The starting design is an antibody Fv set against a bacterial DGC domain containing protein. Its heavy chain (HC) lays CDR-H3 along a strand of the target, while its light chain (LC) covers the loop leading into that strand and the C-terminal helix. All structures and outcomes here are computed, and experiments might show something different.

Target: MSTNKIGVIACSGEECLGGTISRLAVRKTMEELRPGTTTTLCLPLFIAGDGGEREFAEKYPTIAVDGCSKCCAKRAIEKYSNAVAGSVDIAQIIGLEAALGNPLSTRYLTAEHLELVNKTAAEICKIYDDIEAQQS

Starting design: VH: QVQLVQSGAEVKKPGASVKVSCKAFGYTFTSHNMHWVRQAPGQGLEWVGWISPLDGNTNYAQKFQGRVTMTRDTSISTAYMELSRLRSDDTAVYYCARQDYNLPILEIWGQGTMVTVSS VL: DIQMTQSPSSVSASVGDRVTIACRASESFVYWLNWYQQRPGKAPQLLIYAASRLQSGVPSRFSGSGSGTDFTLTINSLQPEDFATYYCQQYNGKSWTFGGGTKLEIK

Predicted starting complex, target first:
């Protein structure tokens, strides 16, 4: 039985589709797919220098989920804490042009958008499961 | 075809510096961290550090902190590792290795560059 | 820094044998454990990642297992081309550490 938690961090991007998908996929992972052993971090608080958020990423394996290939969540964790234990870039799933496309509110998601959330959450879970299996 | 091609062998005297290059082909250079790993003759592998070609951020093994500098030139898809104040125990083959986009694994390796440090 | 101890340092075996190589971490905070094969005069090649997943193109006679501090690489039915040195490698968020290597010699 693992006693460790695994962090899953979405980018805070509100200006593109990939950002919305990243946040929803992380929420789905935490609340539905791997509850109890996943936690998320507040990326703006982490960047602002909060000791608790930064200490978590130093002590626990953390998966960055970025809405585009600028990889802001990955880069922030690596700059101020430890390198990430894994990375998901939504631009690799849906293409860079689509990921940087028109922003969406979570109020107006289509079935196609929800399927992209499911695909992204599945990729997060694959990395999560590999990390967990390597823990004792 | 994805490949990494490194610069040729170097012979240096103690106290000098060496700069090894690693040119990337067949993929988007800025998308993958580039690692350097060395291997002294008859010895095992030793991690030196990595560079992100996207923003130039680096992470060095503690042993090399202060002596190693990793840089890149994105216009020619080339990573560099410079090691200063060389000593005889820096004699090794130096490999560049590309990290996977998603996972912390080194899946593509250069051919290696022999650096010999002798009086 | 976490240290990775491989055993044995060398092993001599015949074609068709089953060979097991061990890798032990000095601490239990290994996030990621990988295995590399290095043939004489060649660069290392990724063999197994995430302790047990085979890299694309790697024959199914190779397998990996383990968790926590203890990991193993197994070669079932050794072939002549498996003559090489094998390295485990850990990643813990801060550093990348290789084991000392296990040289596999064919009798």
């Amino acid at each position: 039985m693992s006693t460790n938690k695994i962090g899953v961090i979405a980018c805070s991007g509100e200006e593109c589709l990939g950002g919305t998908i990243s946040r929803l996929a992380v929420r789905k992972t935490m609340e539905e797919l791997r509850p109890g052993t996943t936690t998320t971090l507040c990326l703006p608080l982490f960047i602002a220098g909060d000791g608790g958020e930064r200490e978590f990423a130093e002590k626990y394996p953390t998966i960055a989920v970025d809405g585009c290939s600028k990889c802001c969540a990955k880069r922030a964790i690596e700059k101020y804490s430890n390198a990430v234990a894994g990375s998901v870039d939504i631009a690799q799933i849906i293409g860079l042009e689509a990921a940087l496309g028109n922003p969406l509110s979570t109020r107006y998601l289509t079935a196609e958008h929800l399927e992209l959330v499911n695909k992204t959450a599945a990729e997060i879970c694959k990395i999560y499961d590999d990390i967990e299996a390597q823990q004792s | 075809q994805v490949q990494l091609v490194q610069s040729g062998a170097e012979v240096k005297k103690p106290g000098a510096s060496v700069k090894v290059s690693c040119k990337a082909f067949g993929y988007t250079f800025t998308s993958h961290n580039m690692h350097w790993v060395r291997q002294a003759p008859g010895q095992g592998l030793e991690w030196v550090g990595w560079i992100s070609p996207l923003d130039g951020n680096t992470n060095y093994a503690q042993k090399f902190q202060g002596r190693v500098t990793m840089t890149r030139d994105t216009s020619i898809s080339t990573a560099y590792m410079e090691l200063s104040r060389l000593r005889s125990d820096d004699t090794a083959v130096y490999y560049c290795a590309r990290q996977d986009y998603n996972l912390p694994i080194l899946e593509i390796w250069g051919q290696g560059t022999m650096v010999t440090v002798s009086s | 820094d976490i240290q990775m101890t491989q055993s044995p340092s060398s092993v001599s075996a015949s074609v068709g044998d089953r060979v097991t190589i061990a890798c032990r971490a000095s601490e239990s905070f290994v996030y990621w454990l990988n295995w590399y094969q290095q043939r004489p005069g060649k660069a290392p090649q990724l063999l197994i990642y995430a302790a047990s997943r085979l890299q694309s193109g790697v024959p199914s006679r190779f397998s990996g297992s383990g968790s926590g501090t203890d990991f193993t690489l197994t070669i079932n039915s050794l072939q002549p081309e498996d003559f090489a040195t094998y390295y485990c490698q850990q990643y813990n968020g801060k550093s990348w550490t290789f084991g000392g290597g296990t040289k596999l010699e064919i009798k």

Numbering is sequential along each chain, and binder residues carry an HC or LC prefix. HC Tyr101 and HC Asn102 meet the target strand at Asp89 and Ser87, while HC Pro104 and LC Tyr91 rest on the loop from Ala83 to Ala85. CDR-L1 and CDR-L2 face the helix around Asp130, Ile131 and Gln134. Salt bridges join HC Asp55 to target Arg75 and LC Arg53 to target Asp130.

The first mutant, HC N102Y, is predicted to be far worse than the start. HC Asn102 pairs backbone to backbone with target Ser87, and its side chain also hydrogen-bonds to that backbone. With tyrosine, the model finds no reliable pose. A short amide probably suits this close approach to a strand better than a bulky ring does.

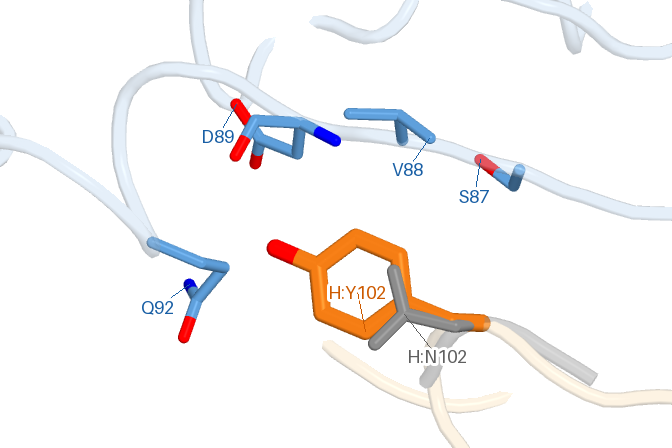
HC N102Y overlaid on the earlier pose, with the old side chain gray, the new one orange, and target Ser87, Val88, Asp89 and Gln92 blue. Each close-up shows one of several predicted models, with close polar atoms joined by dashes; some don't hold up in repeat predictions, and the text doesn't count them.

With LC A50S, predicted binding weakens sharply. LC Ala50, in CDR-L2, sits against target Asp130, and the serine mutant cannot be placed with confidence. The added hydroxyl may be crowded or poorly solvated there, though the contacts hardly explain so large an effect.

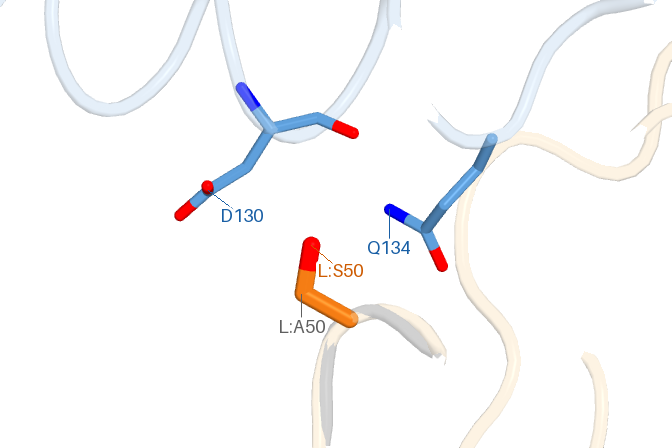
LC A50S overlaid on the earlier pose, beside target Asp130 and Gln134.

The computed effect of LC V30D is much reduced engagement relative to the running best. LC Val30, in CDR-L1, hydrogen-bonds to target Gln135 through its backbone. Aspartate could in principle do the same, yet no dependable pose emerges. Exchanging a branched hydrophobic group for a charge may disturb the loop that presents this backbone.

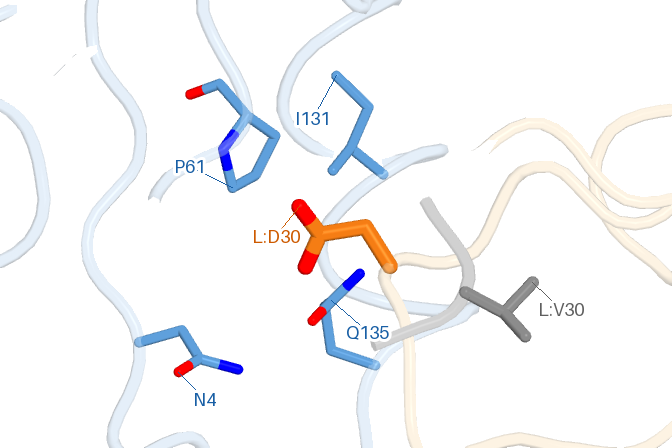
LC V30D overlaid on the earlier pose, with target Asn4, Pro61, Ile131 and Gln135.

Per the model, HC P104W probably impairs recognition severely. HC Pro104 lies against target Ala85, whereas the tryptophan mutant has no settled position on the target. Proline is compact and restricts the backbone, so the edit may both crowd the site and loosen CDR-H3.

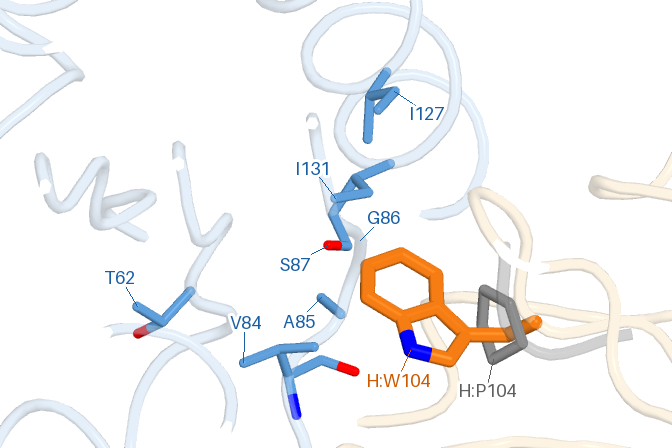
HC P104W overlaid on the earlier pose, among target residues including Val84, Ala85, Ile127 and Ile131.

The binder is next altered by HC S31D, and its predicted grip tightens greatly. This CDR-H1 position makes no lasting target contact as either serine or aspartate, so direct contacts do not explain the gain. Longer-range electrostatics or a change in loop shape could contribute. The edit is carried forward in the new running best.

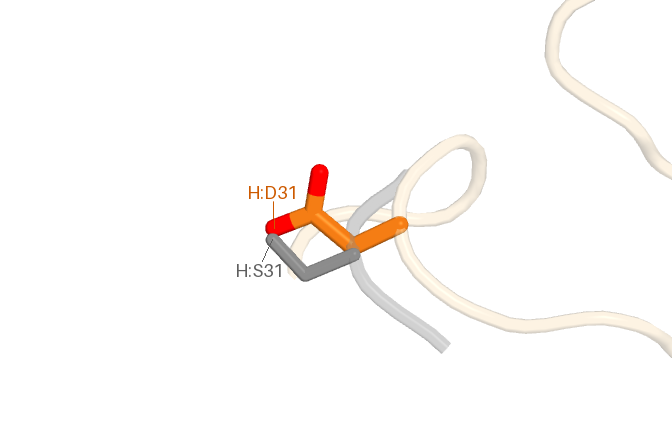
HC S31D, with no target residue near enough to be drawn.

Against that running best, HC Y101P is predicted to be worse. HC Tyr101 hydrogen-bonds to target Asp89, leans on Asp89 and Gln92, and reaches Lys74 with a backbone hydrogen bond. Proline keeps only the bond to Lys74. Neighboring HC Asn102 gains packing against target Ser87, apparently too little to replace the ring and hydroxyl.

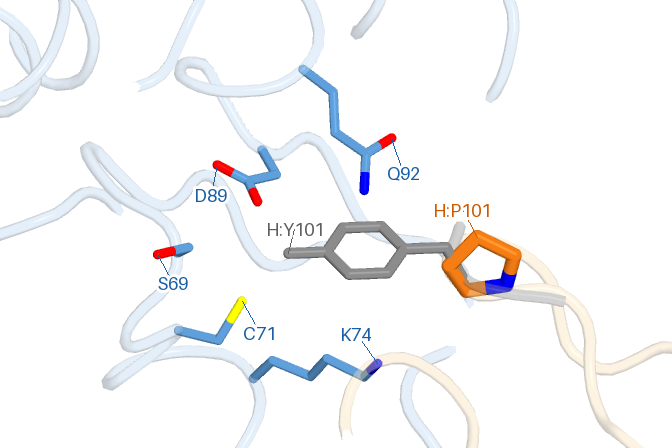
HC Y101P with target Ser69, Cys71, Lys74, Asp89 and Gln92.

With LC W32K, modelled binding falls steeply. In the running best, LC Trp32 of CDR-L1 hydrogen-bonds to the backbone of target Ala85 and rests on Ile131, bridging loop and helix. The lysine mutant yields no trustworthy pose. A flexible, charged chain is probably a poor substitute for a broad indole beside the hydrophobic isoleucine.

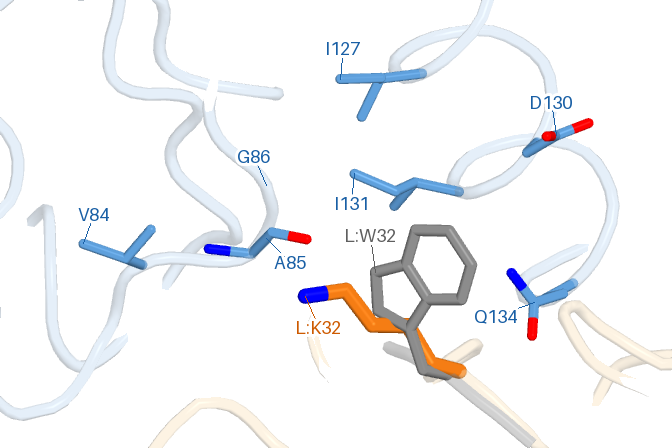
LC W32K overlaid on the earlier pose, among target residues including Ala85, Asp130, Ile131 and Gln134.

The predicted effect of HC P104V is a large drop in engagement. Valine touches target Ala85 as proline does, and LC Tyr31 even gains a hydrogen bond to the backbone of target Tyr60, so the contacts do not account for the loss. Because valine is close to proline in size, backbone restraint looks a likelier explanation than bulk alone.

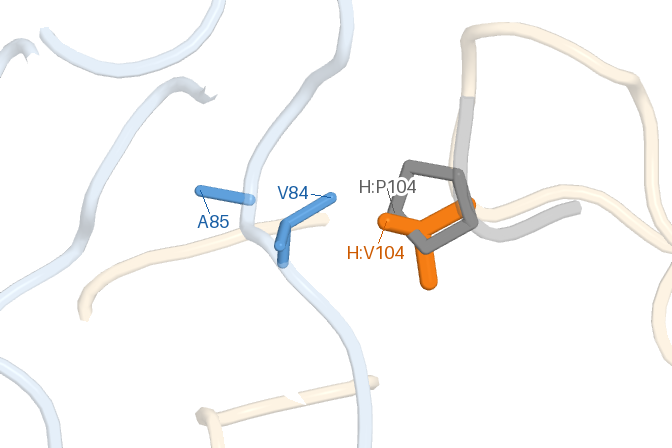
HC P104V beside target Val84 and Ala85.

According to the model, HC P104L probably damages recognition badly. Where proline nestles against target Ala85, leucine leaves the placement of the binder uncertain. Taken with tryptophan and valine, this suggests that hydrophobicity is insufficient and that CDR-H3 depends on the shape proline gives it.

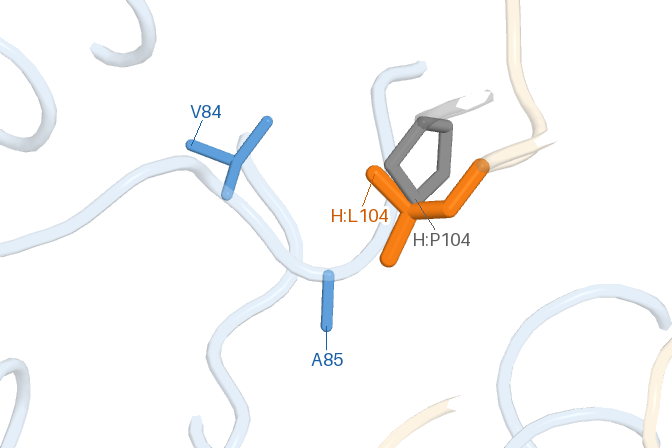
HC P104L beside target Val84 and Ala85.

LC L33F alters CDR-L1, and the computed grip tightens. Leucine and phenylalanine make the same backbone hydrogen bond to target Gln134, while LC Ala51 loses its packing against that residue. No new contact explains the gain, although the ring might support the loop from within the binder. The edit joins HC S31D in the running best.

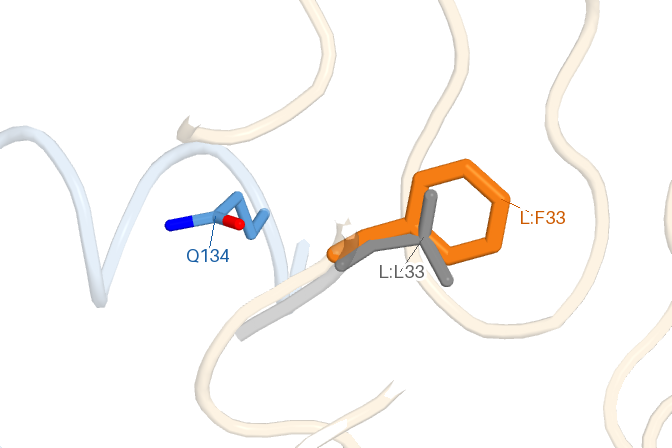
LC L33F next to target Gln134.

Compared with this running best, LC Y91W is predicted to be about equivalent. LC Tyr91, in CDR-L3, covers target Ala83 and Val84 and hydrogen-bonds to their backbone. Tryptophan gives up those bonds but extends the packing to Ala85, and LC Gly93 gains a backbone hydrogen bond to target Asn82. The changes seem to balance, and tyrosine stays.

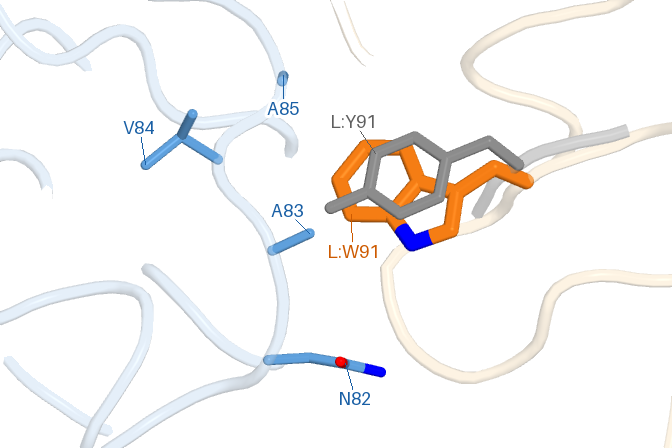
LC Y91W with target Asn82, Ala83, Val84 and Ala85.

With LC W32L, binding is expected to weaken greatly. LC Trp32 here lies across target Asp130 and Ile131 while bonding to the Ala85 backbone; leucine merely grazes Gln134. Though hydrophobic, it has no side-chain donor and seems too small to span the gap between loop and helix.

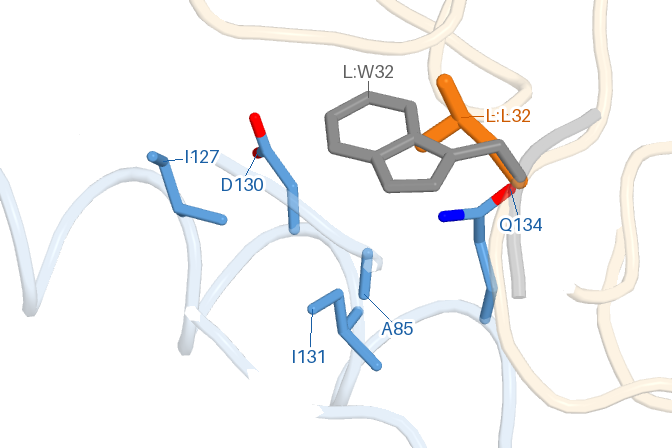
LC W32L with target Ala85, Ile127, Asp130, Ile131 and Gln134.

The modelled effect of LC W32H is engagement far below that of the running best. Tryptophan's contacts with target Ala85, Asp130 and Ile131 give way to a complex with no convincing pose. Histidine offers an aromatic ring and an NH donor, so the lysine, leucine and histidine results together point to a need for the full reach and surface of the indole.

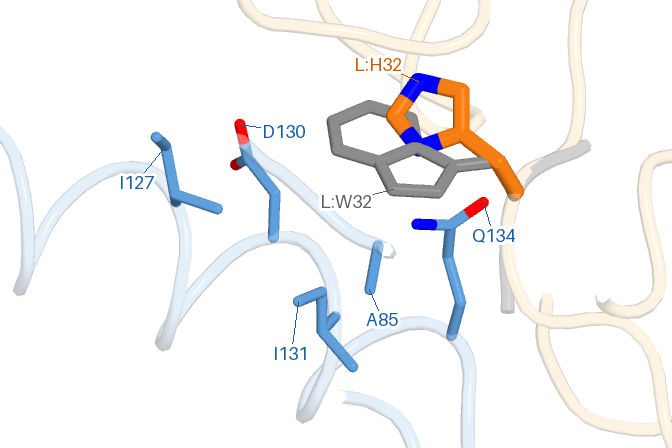
LC W32H with target Ala85, Ile127, Asp130, Ile131 and Gln134.

Per the model, LC G93Y probably leaves recognition about intact. LC Gly93, in CDR-L3, pairs with the backbone of target Ala83; tyrosine instead lies against Glu58. The hydrogen bonds from the LC Tyr31 backbone to target Gln134 and from LC Trp32 to target Ala85 also disappear. The new packing may offset these losses, but the edit is not kept.

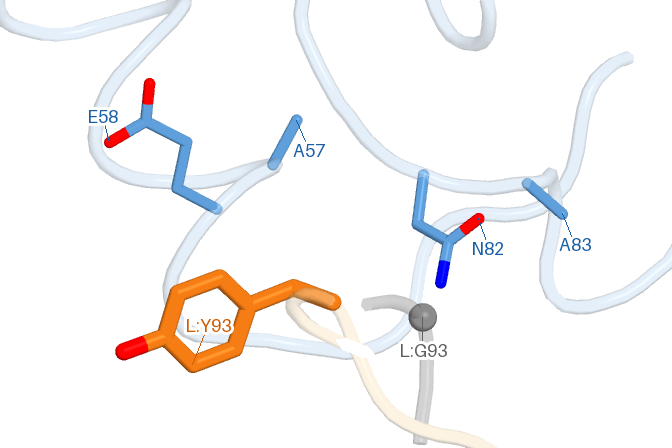
LC G93Y with target Ala57, Glu58, Asn82 and Ala83.

Changing the binder by LC Y91K loosens its predicted grip. Lysine retains tyrosine's packing and hydrogen bond at target Ala83 but loses both at Val84. LC Tyr31 also loses its backbone bond to target Gln134, and LC Trp32 its bond to target Ala85. A narrow, charged side chain probably covers this nonpolar stretch less well than a ring.

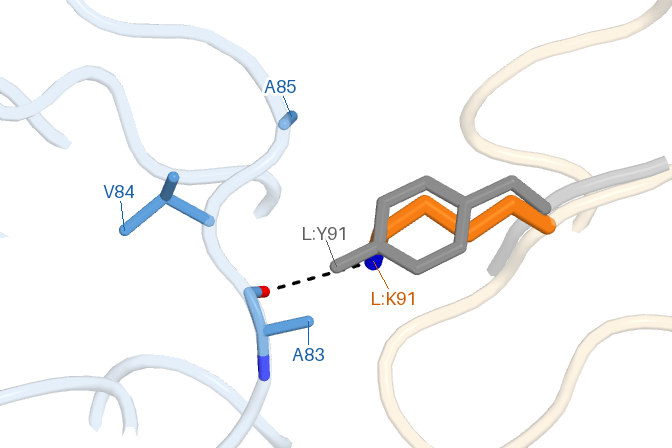
LC Y91K with target Ala83, Val84 and Ala85.

Set against the running best, LC F33H is computed to be roughly equivalent. The backbone hydrogen bond to target Gln134 persists, and LC Ala51 regains its contact there. Since histidine matches phenylalanine, which outperforms leucine, a flat ring may matter more here than hydrophobicity. Phenylalanine is retained.

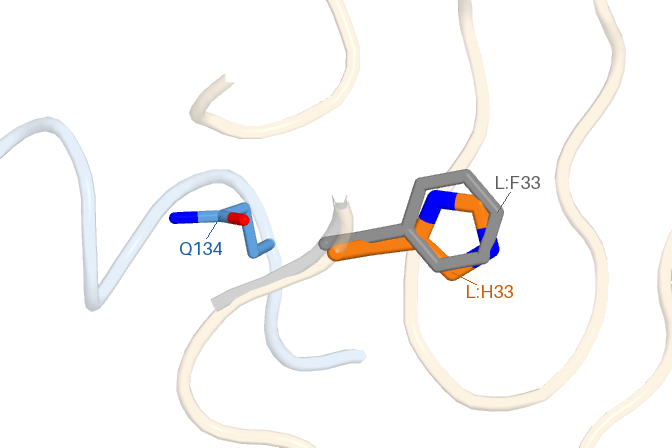
LC F33H next to target Gln134.

With LC Y91F, predicted binding improves. Removing the hydroxyl ends the hydrogen bonds to the backbone of target Ala83 and Val84, but the ring still covers both and now reaches Ala85. Those bonds may barely repay the cost of burying a polar group. Tryptophan covers the same residues without a gain, which suggests that the smaller ring fits more comfortably. The edit is kept.

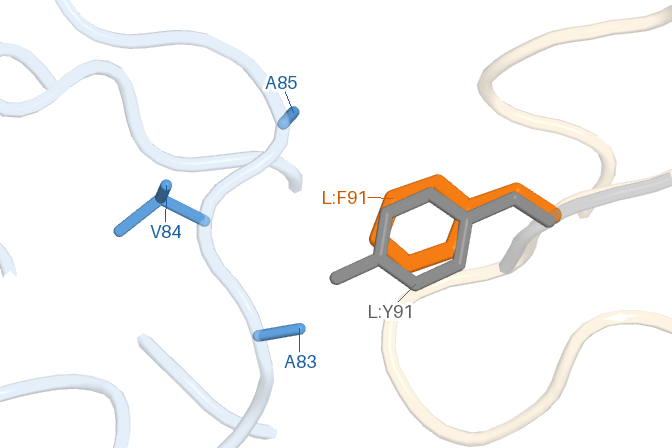
LC Y91F with target Ala83, Val84 and Ala85.

The best design overall is HC S31D + LC L33F + LC Y91F. It is predicted to bind far better than the start, and its interface is modelled with confidence.

Final design: VH: QVQLVQSGAEVKKPGASVKVSCKAFGYTFTDHNMHWVRQAPGQGLEWVGWISPLDGNTNYAQKFQGRVTMTRDTSISTAYMELSRLRSDDTAVYYCARQDYNLPILEIWGQGTMVTVSS VL: DIQMTQSPSSVSASVGDRVTIACRASESFVYWFNWYQQRPGKAPQLLIYAASRLQSGVPSRFSGSGSGTDFTLTINSLQPEDFATYYCQQFNGKSWTFGGGTKLEIK

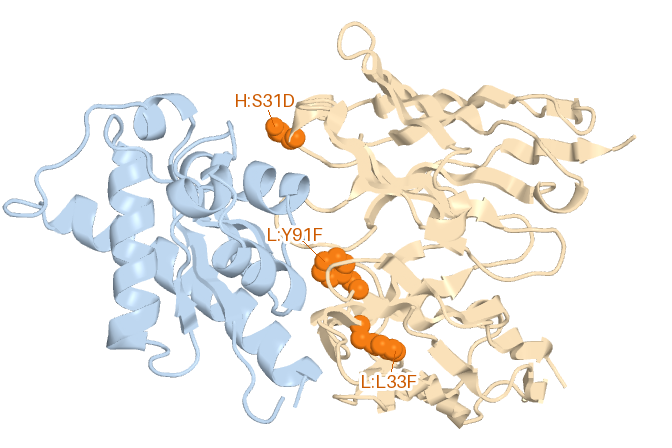
The whole final complex, with the target pale blue, the binder pale orange, and the side chains that differ from the start as orange spheres.

The predictions favor a binder that holds the target's Ala83 to Asp89 segment and its C-terminal helix together. They prefer a large indole at LC 32 to bridge the two, a short amide at HC 102 against the Ser87 backbone, proline at HC 104 over Ala85, and tyrosine at HC 101 beside Asp89 and Gln92. At LC 91 they favor an aromatic ring over Ala83 to Ala85, with phenylalanine the best of those tried. Aspartate at HC 31 and a ring at LC 33 also help, for reasons the contacts leave open, while LC 93 accepts either glycine or tyrosine.

The same predictions argue against lysine at LC 32 or LC 91, smaller replacements for LC Trp32, a bulky ring at HC 102, proline at HC 101, and exchanging HC Pro104 for other hydrophobic residues. Modest-looking positions deserve care as well: LC Ala50 and LC Val30 are best left nonpolar, since serine at the first and aspartate at the second each carry a large predicted cost.